The target surface this nanobody covers consists of two short helical stretches and the loops that follow them, with both greasy and polar side chains. It belongs to a PTS EIIA type-4 domain-containing protein from Lactobacillaceae.

Target sequence: MIGIIITGHGHFATGIQSTIKLLSGDQDKLIAIDFEEGMTADQLQERFKTAVSDLGEITGLAFFTDIPGGTPFNQAVMYKTAHDAVTVLSGTNVSMIMEVLFQRELNVDQFEQAAITAGQSGVVAFKQTERQTPDDDEDGI

Starting nanobody: DVQLQASGGGSVQAGGSLRLSCVASQNISDFITSGWYRQVPGSQRERVALIWRDRTQYAGSVEGRFTISRDNAKNSIYLQMNNLKPEDSAVYYCRALYTRVYWGQGTQVTVSS

Co-folded model of the target and the binder:
Amino acid sequence: MIGIIITGHGHFATGIQSTIKLLSGDQDKLIAIDFEEGMTADQLQERFKTAVSDLGEITGLAFFTDIPGGTPFNQAVMYKTAHDAVTVLSGTNVSMIMEVLFQRELNVDQFEQAAITAGQSGVVAFKQTERQTPDDDEDGI
Amino acid sequence: DVQLQASGGGSVQAGGSLRLSCVASQNISDFITSGWYRQVPGSQRERVALIWRDRTQYAGSVEGRFTISRDNAKNSIYLQMNNLKPEDSAVYYCRALYTRVYWGQGTQVTVSS
């Protein structure tokens, strides 16, 4: 299955992981790595290497990062340039991860596309539907 | 609050089948996730099967033998268990995430060799 590393600034990674645990319980081959103040890029890269070892047997690796161009994203890209079957995603939300947790047997390219589609679908604003008929204004339906 | 009522457990010989049912006190189409967990005494509850949207996930130990489904008209979540093994013996709990996590009371499944 595809292994997952969630990583981002502050407690982004452990925060997302806590939500995933609440929604679906513990998930195999999923590790959260926070990039906290005072940590160096080299220390983060070493944590990636340890995490990949701890993931064990995987068919590919997906990094879920918070923002493009941040240190977690940049270090994940550096890891990708040195290894096959790696995808680096950014702008991570709960919908992005939740959808692909059920599709971990996909190849990395298919997994990446599924994650992007799910994440975009999860970004919505509430819109109250207004009826155009004169007499039909029903709340709570 | 949501109430979940699990049933359908029992004793069966290895290779047999059982169907667990979980009836909800409200519309299950509103649940974010629906699932079945099991627990052997002295162990943590483990996820057996989960539904999220139109997707299902199974524990590796039950893949191909168990099927989770739901019937919105009956407000029911099912676990069809085929080719049962002694290691499937446990208390089975349905779980729903709606406004929060809700658990049913367990139903005992006992598989004899």
């Amino acid at each position: 299955m595809i292994g997952i590393i969630i990583t981002g600034h502050g407690h982004f990674a452990t925060g997302i992981q806590s939500t995933i645990k609440l929604l679906s319980g513990d998930q195999d081959k999923l590790i959260a790595i926070d990039f906290e103040e005072g940590m160096t890029a080299d220390q983060l890269q070493e944590r990636f290497k340890t995490a990949v070892s701890d993931l064990g047997e995987i068919t590919g690796l997906a990094f879920f990062t918070d923002i493009p161009g941040g240190t977690p994203f940049n270090q994940a890209v550096m890891y990708k340039t040195a290894h096959d079957a790696v995808t680096v995603l950014s702008g991570t939300n709960v919908s992005m991860i939740m959808e692909v947790l059920f599709q971990r047997e996909l190849n990395v390219d298919q997994f990446e596309q599924a994650a992007i589609t799910a994440g975009q679908s999860g970004v919505v604003a509430f819109k109250q539907t207004e009826r155009q008929t004169p007499d039909d204004d029903e709340d709570g339906i | 609050d949501v109430q979940l009522q699990a049933s359908g457990g029992g004793s069966v010989q290895a290779g047999g089948s059982l169907r667990l049912s979980c009836v909800a006190s409200q519309n299950i189409s509103d649940f974010i996730t629906s699932g079945w967990y099991r627990q052997v005494p002295g162990s943590q509850r483990e996820r057996v099967a989960l539904i999220w949207r139109d997707r299902t996930q199974y524990a590796g130990s039950v893949e191909g033998r168990f099927t989770i489904s739901r019937d919105n008209a009956k407000n029911s979540i099912y676990l069809q268990m085929n080719n049962l093994k002694p290691e499937d013996s446990a208390v089975y709990y349905c779980r729903a995430l709606y406004t929060r996590v809700y658990w049913g009371q367990g139903t005992q499944v006992t598989v004899s060799s």

All structures and outcomes here are computed by a model, and none has been measured. Residues are numbered sequentially along each chain, without an antibody numbering scheme. Every change is made in the binder and compared with the current lead, initially the starting nanobody, which the model cannot dock with confidence.

Round 1. Does Gln57→Thr, in CDR2, hurt binding to the target?

Result: Yes, predicted binding suffers. The side chain becomes shorter and branched but stays polar. Neither version has a reliable pose, so contacts cannot explain the drop. Gln57 stays.

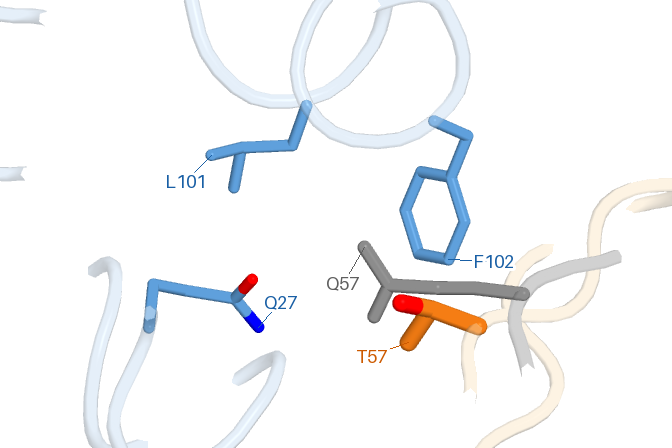
Gln57→Thr near the target's Gln27, Leu101 and Phe102, with the old side chain gray, the new one orange and target residues blue. Each close-up shows one of several predicted models, with close polar atoms joined by dashes; the text counts only contacts that most of the models share.

Round 2. If the current lead acquires Trp52→Asp in CDR2, which way does binding move?

Result: Downward, in the prediction. A broad aromatic ring gives way to a small acid that is costly to bury, though the binder's placement is too uncertain to blame a particular contact. Trp52 stays.

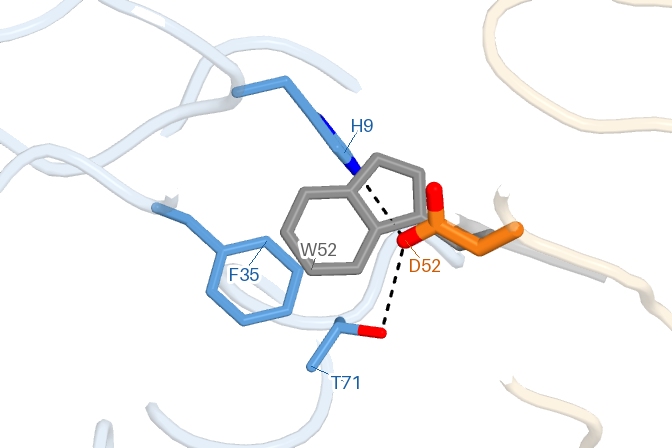
Trp52→Asp with the target's His9, Phe35 and Thr71, the old binder laid onto the new pose.

Round 3. Is Thr33→Gln, in CDR1, a neutral change?

Result: No, it is predicted to be detrimental. Glutamine is longer and more flexible than threonine, but with no settled pose the cause is unclear. The lead keeps Thr33.

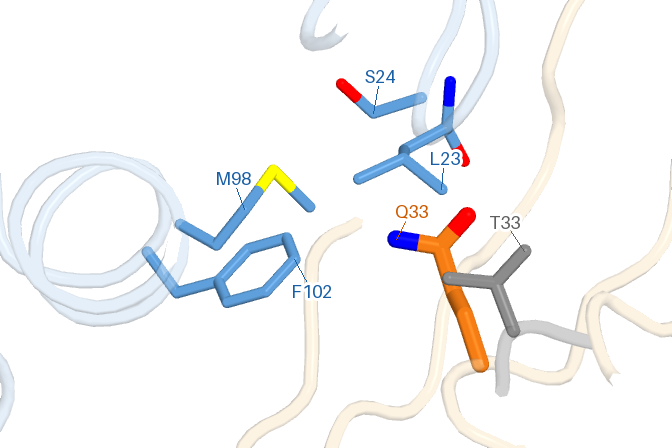
Thr33→Gln near the target's Leu23, Ser24, Met98 and Phe102.

Round 4. Would you expect Leu50→Lys, in CDR2, to loosen the binder's hold?

Result: Yes, the modelled hold loosens, and Leu50 stays. Putting a charge in place of a hydrophobic side chain may remove useful packing surface, although neither version docks convincingly.

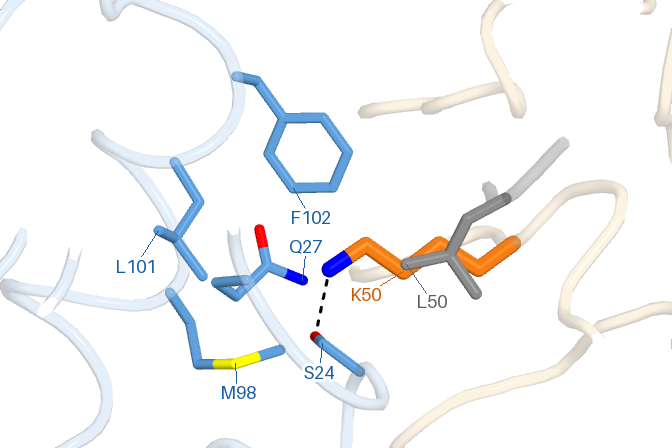
Leu50→Lys near the target's Ser24, Gln27, Met98, Leu101 and Phe102.

Round 5. Does Arg55→Tyr, in CDR2, harm binding?

Result: Yes, computed binding falls. The loop trades a positive charge for an aromatic ring, and the pose remains too doubtful to show why that matters. Arg55 stays.

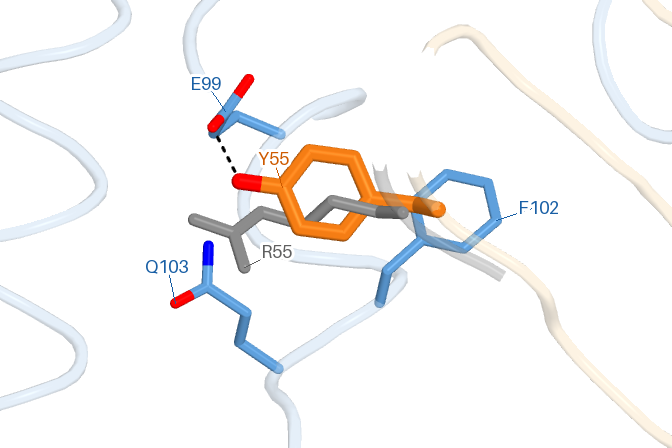
Arg55→Tyr near the target's Glu99, Phe102 and Gln103.

Round 6. Suppose the lead takes on Arg53→Pro in CDR2. Where does binding go?

Result: Down, the model predicts, so the change is dropped. Proline removes a charge and restricts the backbone, which could distort the loop, but there is no trustworthy interface to confirm it.

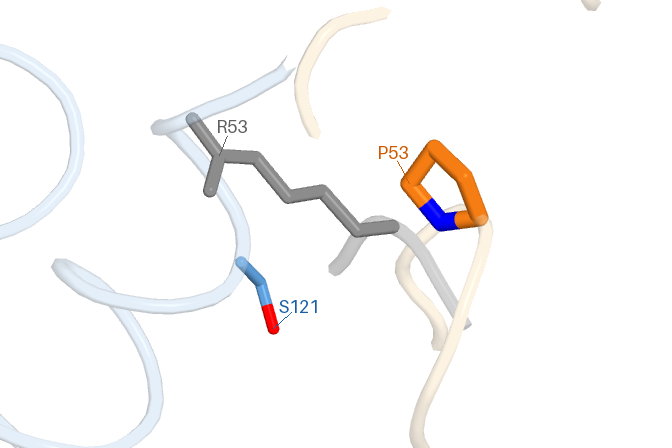
Arg53→Pro with the target's Ser121, the old binder laid onto the new pose.

Round 7. Is Trp52→Gly neutral for binding?

Result: No, predicted binding is worse, and the lead stands. Placement is again uncertain. Since aspartate and glycine both do worse here, the tryptophan's bulk plausibly contributes something.

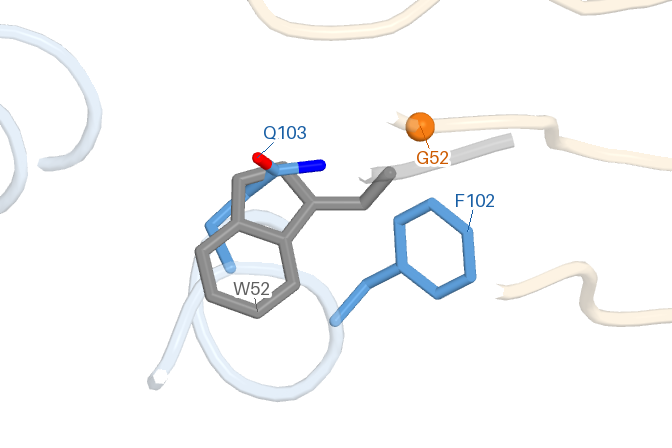
Trp52→Gly with the target's Phe102 and Gln103, the old binder laid onto the new pose.

Round 8. Would Asp54→Thr, in CDR2, weaken the binder's grip?

Result: No, the predicted grip is about the same. Thr54 makes no consistent contact with the target, which may be why losing the charge matters so little. The lead retains Asp54.

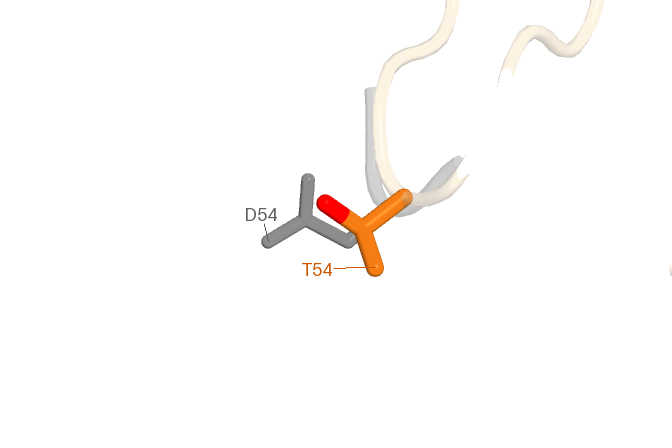
Asp54→Thr, with no target residue close enough to be drawn.

Round 9. Does Ile32→Leu, in CDR1, hurt binding?

Result: No, it is predicted to help, and this becomes the current lead. Where the isoleucine version had no dependable pose, Leu32 rests against the target's Leu23. The two side chains are equally large and similarly greasy, so leucine's branch point, one carbon farther out, probably gives the better fit.

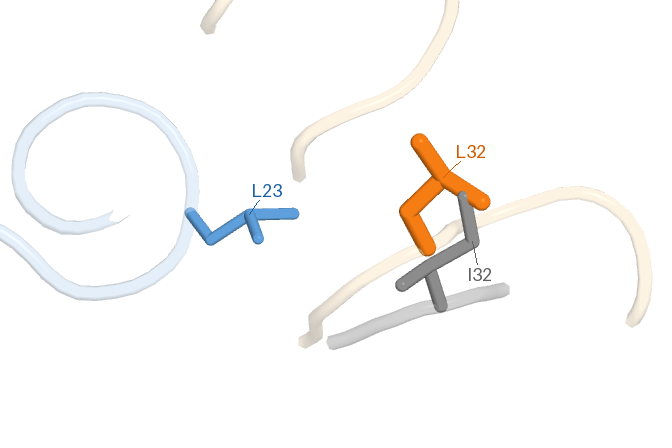
Ile32→Leu beside the target's Leu23.

Round 10. If the lead now acquires Leu32→Asn, which way does binding move?

Result: Sharply downward, by prediction. The contact with the target's Leu23 goes, along with any confident pose. Asparagine resembles leucine in outline but is polar. Together with round 9, this suggests that the position needs both leucine's shape and its hydrophobicity. Leu32 stays.

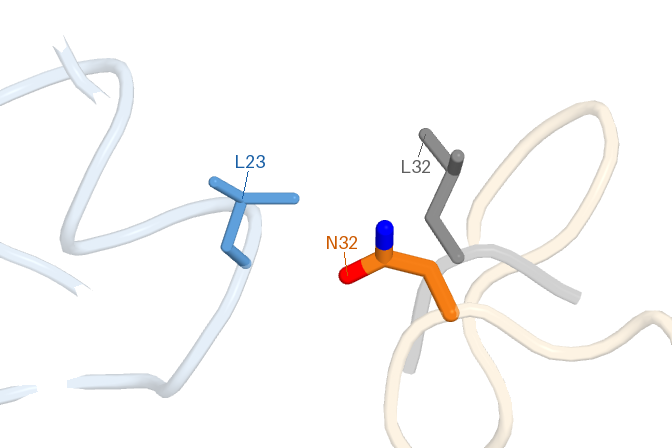
Leu32→Asn beside the target's Leu23.

Round 11. Is Gln57→Phe a neutral change?

Result: No, it is predicted to be beneficial and is carried forward. Gln57 hydrogen-bonded to the backbone of the target's Leu101 and lay against its Phe102. Phe57 gives up that bond but contacts both Phe102 and Glu99 of the target. A flat ring covering an aromatic neighbor and the carbon stem of a glutamate is apparently worth more than the hydrogen bond.

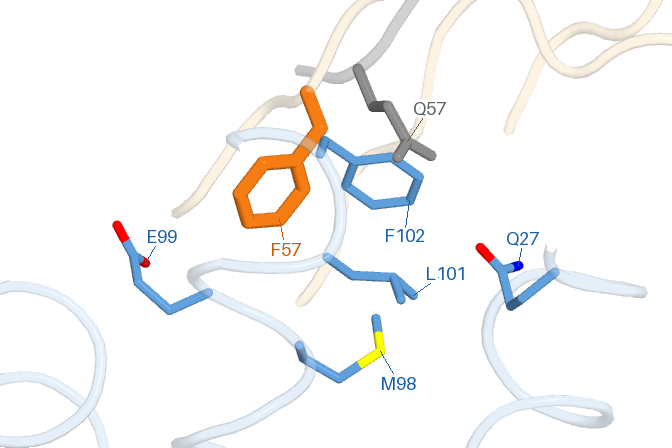
Gln57→Phe among the target's Gln27, Met98, Glu99, Leu101 and Phe102.

Round 12. Would you expect Leu97→Ser, in CDR3, to loosen the hold?

Result: No, the modelled hold tightens, and Ser97 joins the lead. Leu97 touched the target's Leu22 and Leu23, whereas serine reaches only Leu22.

Elsewhere, the binder's Trp52, Arg95 and Val101 gain packing against the target's Val94, Ser24 and Leu22, respectively. The binder's Arg47 loses its hydrogen bonds to the target's Ser24 backbone and Gln27. The smaller side chain seems to let the nanobody settle into a better position overall.

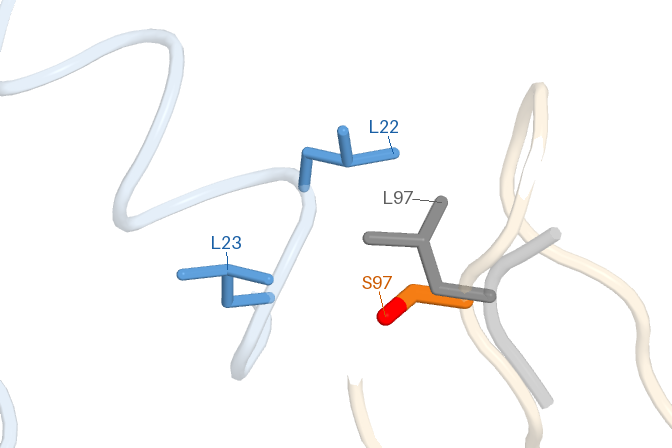
Leu97→Ser beside the target's Leu22 and Leu23.

Round 13. On this lead, does Phe57→Gln damage binding?

Result: Yes, predicted binding suffers badly, and Phe57 stays. Glutamine recovers the hydrogen bond to the target's Leu101 backbone and still touches Phe102, but loses Glu99.

The binder's Arg47 regains its bond to the target's Ser24 backbone, and the binder's Arg55 now meets Phe102. However, the binder's Arg47, Trp52 and Arg95 lose their packing on the target's Phe102, Val94 and Ser24, respectively. The ring thus appears to support the seating of the wider interface.

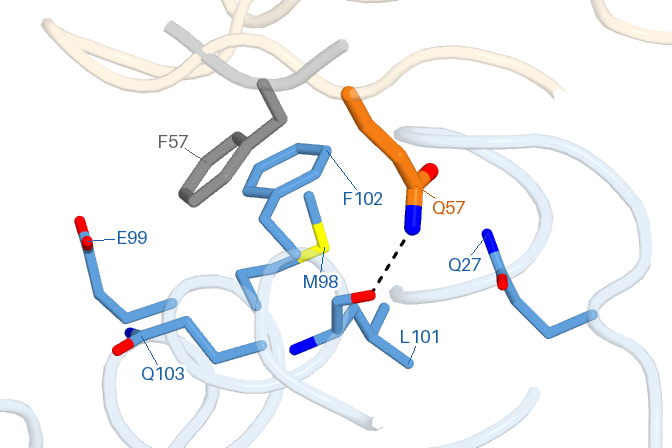
Phe57→Gln among the target's Gln27, Met98, Glu99, Leu101, Phe102 and Gln103.

Round 14. Which way does binding move with Thr33→Phe/Phe57→Ile/Arg95→Asn/Ser97→Trp, spanning all three CDRs?

Result: Far downward, in the model, and the set is discarded. In the lead, Thr33 lies against the target's Leu23 and hydrogen-bonds to its backbone. Arg95 bonds to the backbone of the target's Lys21, Leu22 and Leu23 and leans on Ser24. Phe57 and Ser97 make the contacts already described.

The variant has no reliable pose. Phenylalanine lacks threonine's hydroxyl, isoleucine has no ring, asparagine lacks arginine's reach, and tryptophan adds bulk where trimming helped. Any of these could contribute, and this round cannot separate them.

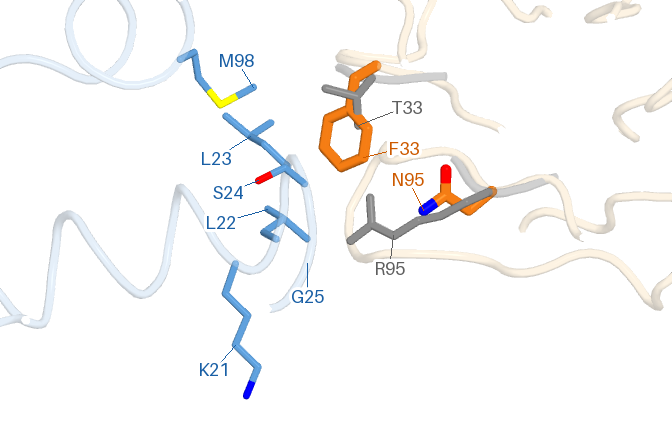
Arg95→Asn and Thr33→Phe with the target's Lys21, Leu22, Leu23, Ser24, Gly25 and Met98, the variant laid onto the earlier design's pose.

Round 15. Is Ile28→Val/Thr56→Ile/Tyr98→Leu/Thr99→Lys neutral for binding?

Result: No, the combination is predicted to be beneficial, and all four changes enter the lead. Binder positions 28 in CDR1 and 56 in CDR2 have no lasting target contact before or after. In CDR3, Leu98 only grazes the target's Leu22, as Tyr98 did, and Lys99 newly brushes the same residue. Such faint contacts do not explain the gain, and no single change can take the credit.

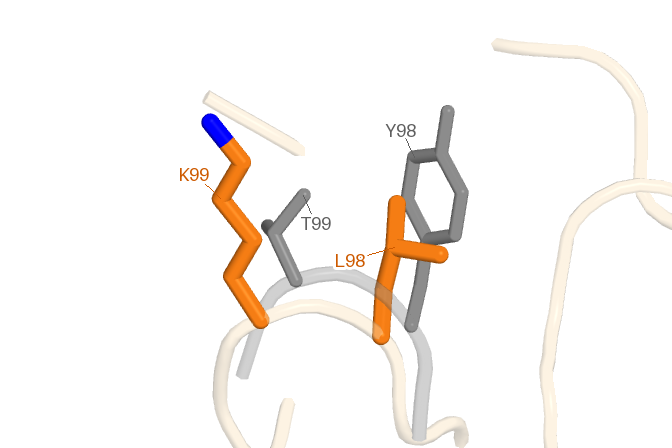
Tyr98→Leu and Thr99→Lys, with no target residue close enough to be drawn.

Round 16. With those changes in place, would Phe57→Gln loosen the hold?

Result: Yes, the predicted hold loosens greatly, so Phe57 remains. Glutamine keeps contact with the target's Phe102 and this time hydrogen-bonds to its Met98 backbone, but again loses Glu99. The binder's Arg47 bonds to the target's Ser24 backbone, while the binder's Trp52 comes away from the target's Val94. Once more, added hydrogen bonds do not seem to repay lost packing.

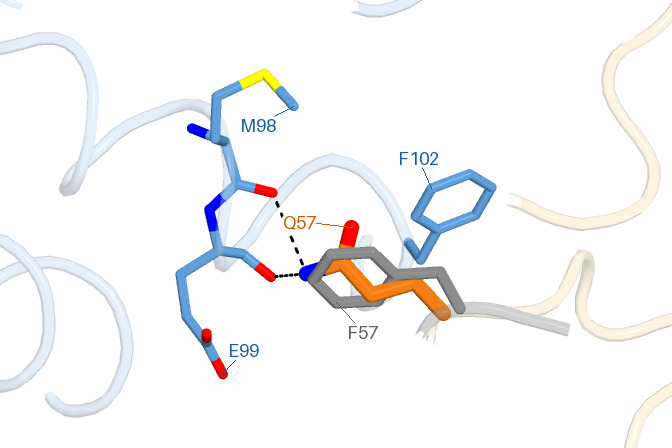
Phe57→Gln beside the target's Met98, Glu99 and Phe102.

The best design is the lead from round 15, carrying Ile28→Val/Ile32→Leu/Thr56→Ile/Gln57→Phe/Leu97→Ser/Tyr98→Leu/Thr99→Lys. It is predicted to bind far better than the start, with a confidently modelled interface.

Final nanobody: DVQLQASGGGSVQAGGSLRLSCVASQNVSDFLTSGWYRQVPGSQRERVALIWRDRIFYAGSVEGRFTISRDNAKNSIYLQMNNLKPEDSAVYYCRASLKRVYWGQGTQVTVSS

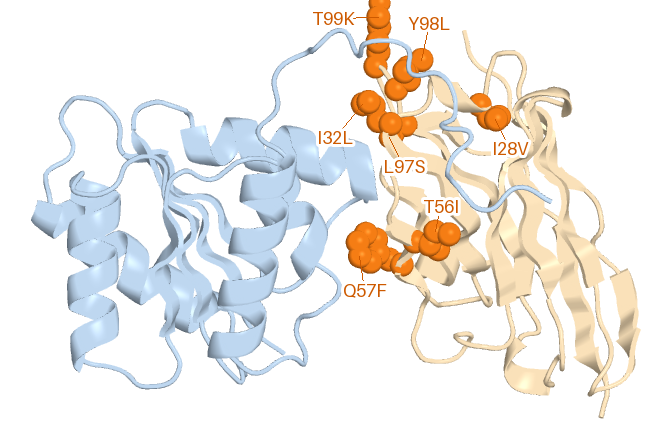
The whole final complex, with the target pale blue, the binder pale orange and side chains that differ from the start as orange spheres.

On this target, the predictions favor hydrophobic cover over two neighboring patches. Around the target's Leu22 and Leu23, they favor leucine at binder position 32 and a small side chain such as serine at 97, with the binder's Val101 alongside. Around the target's Val94, Met98, Glu99 and Phe102, they favor aromatic rings. The binder's Phe57 covers Glu99 and Phe102, helped on Phe102 by its Leu50 and framework Arg47, while its Trp52 bridges Val94 and Met98 to Leu23.

Polar anchors complete the modelled interface, though their individual worth is less certain. The binder's Arg95, Thr33 and framework Tyr37 hydrogen-bond to the target backbone from Lys21 to Ser24, and its Arg55 forms a salt bridge with the target's Glu99.

The predictions argue against polar replacements at binder positions 32 and 57, against bulk at 97, and against trading the ring at 57 for a hydrogen bond. With less certainty, since those variants never docked reliably, they also discourage shrinking the binder's Trp52, charging position 50, and replacing Thr33, Arg53 or Arg55.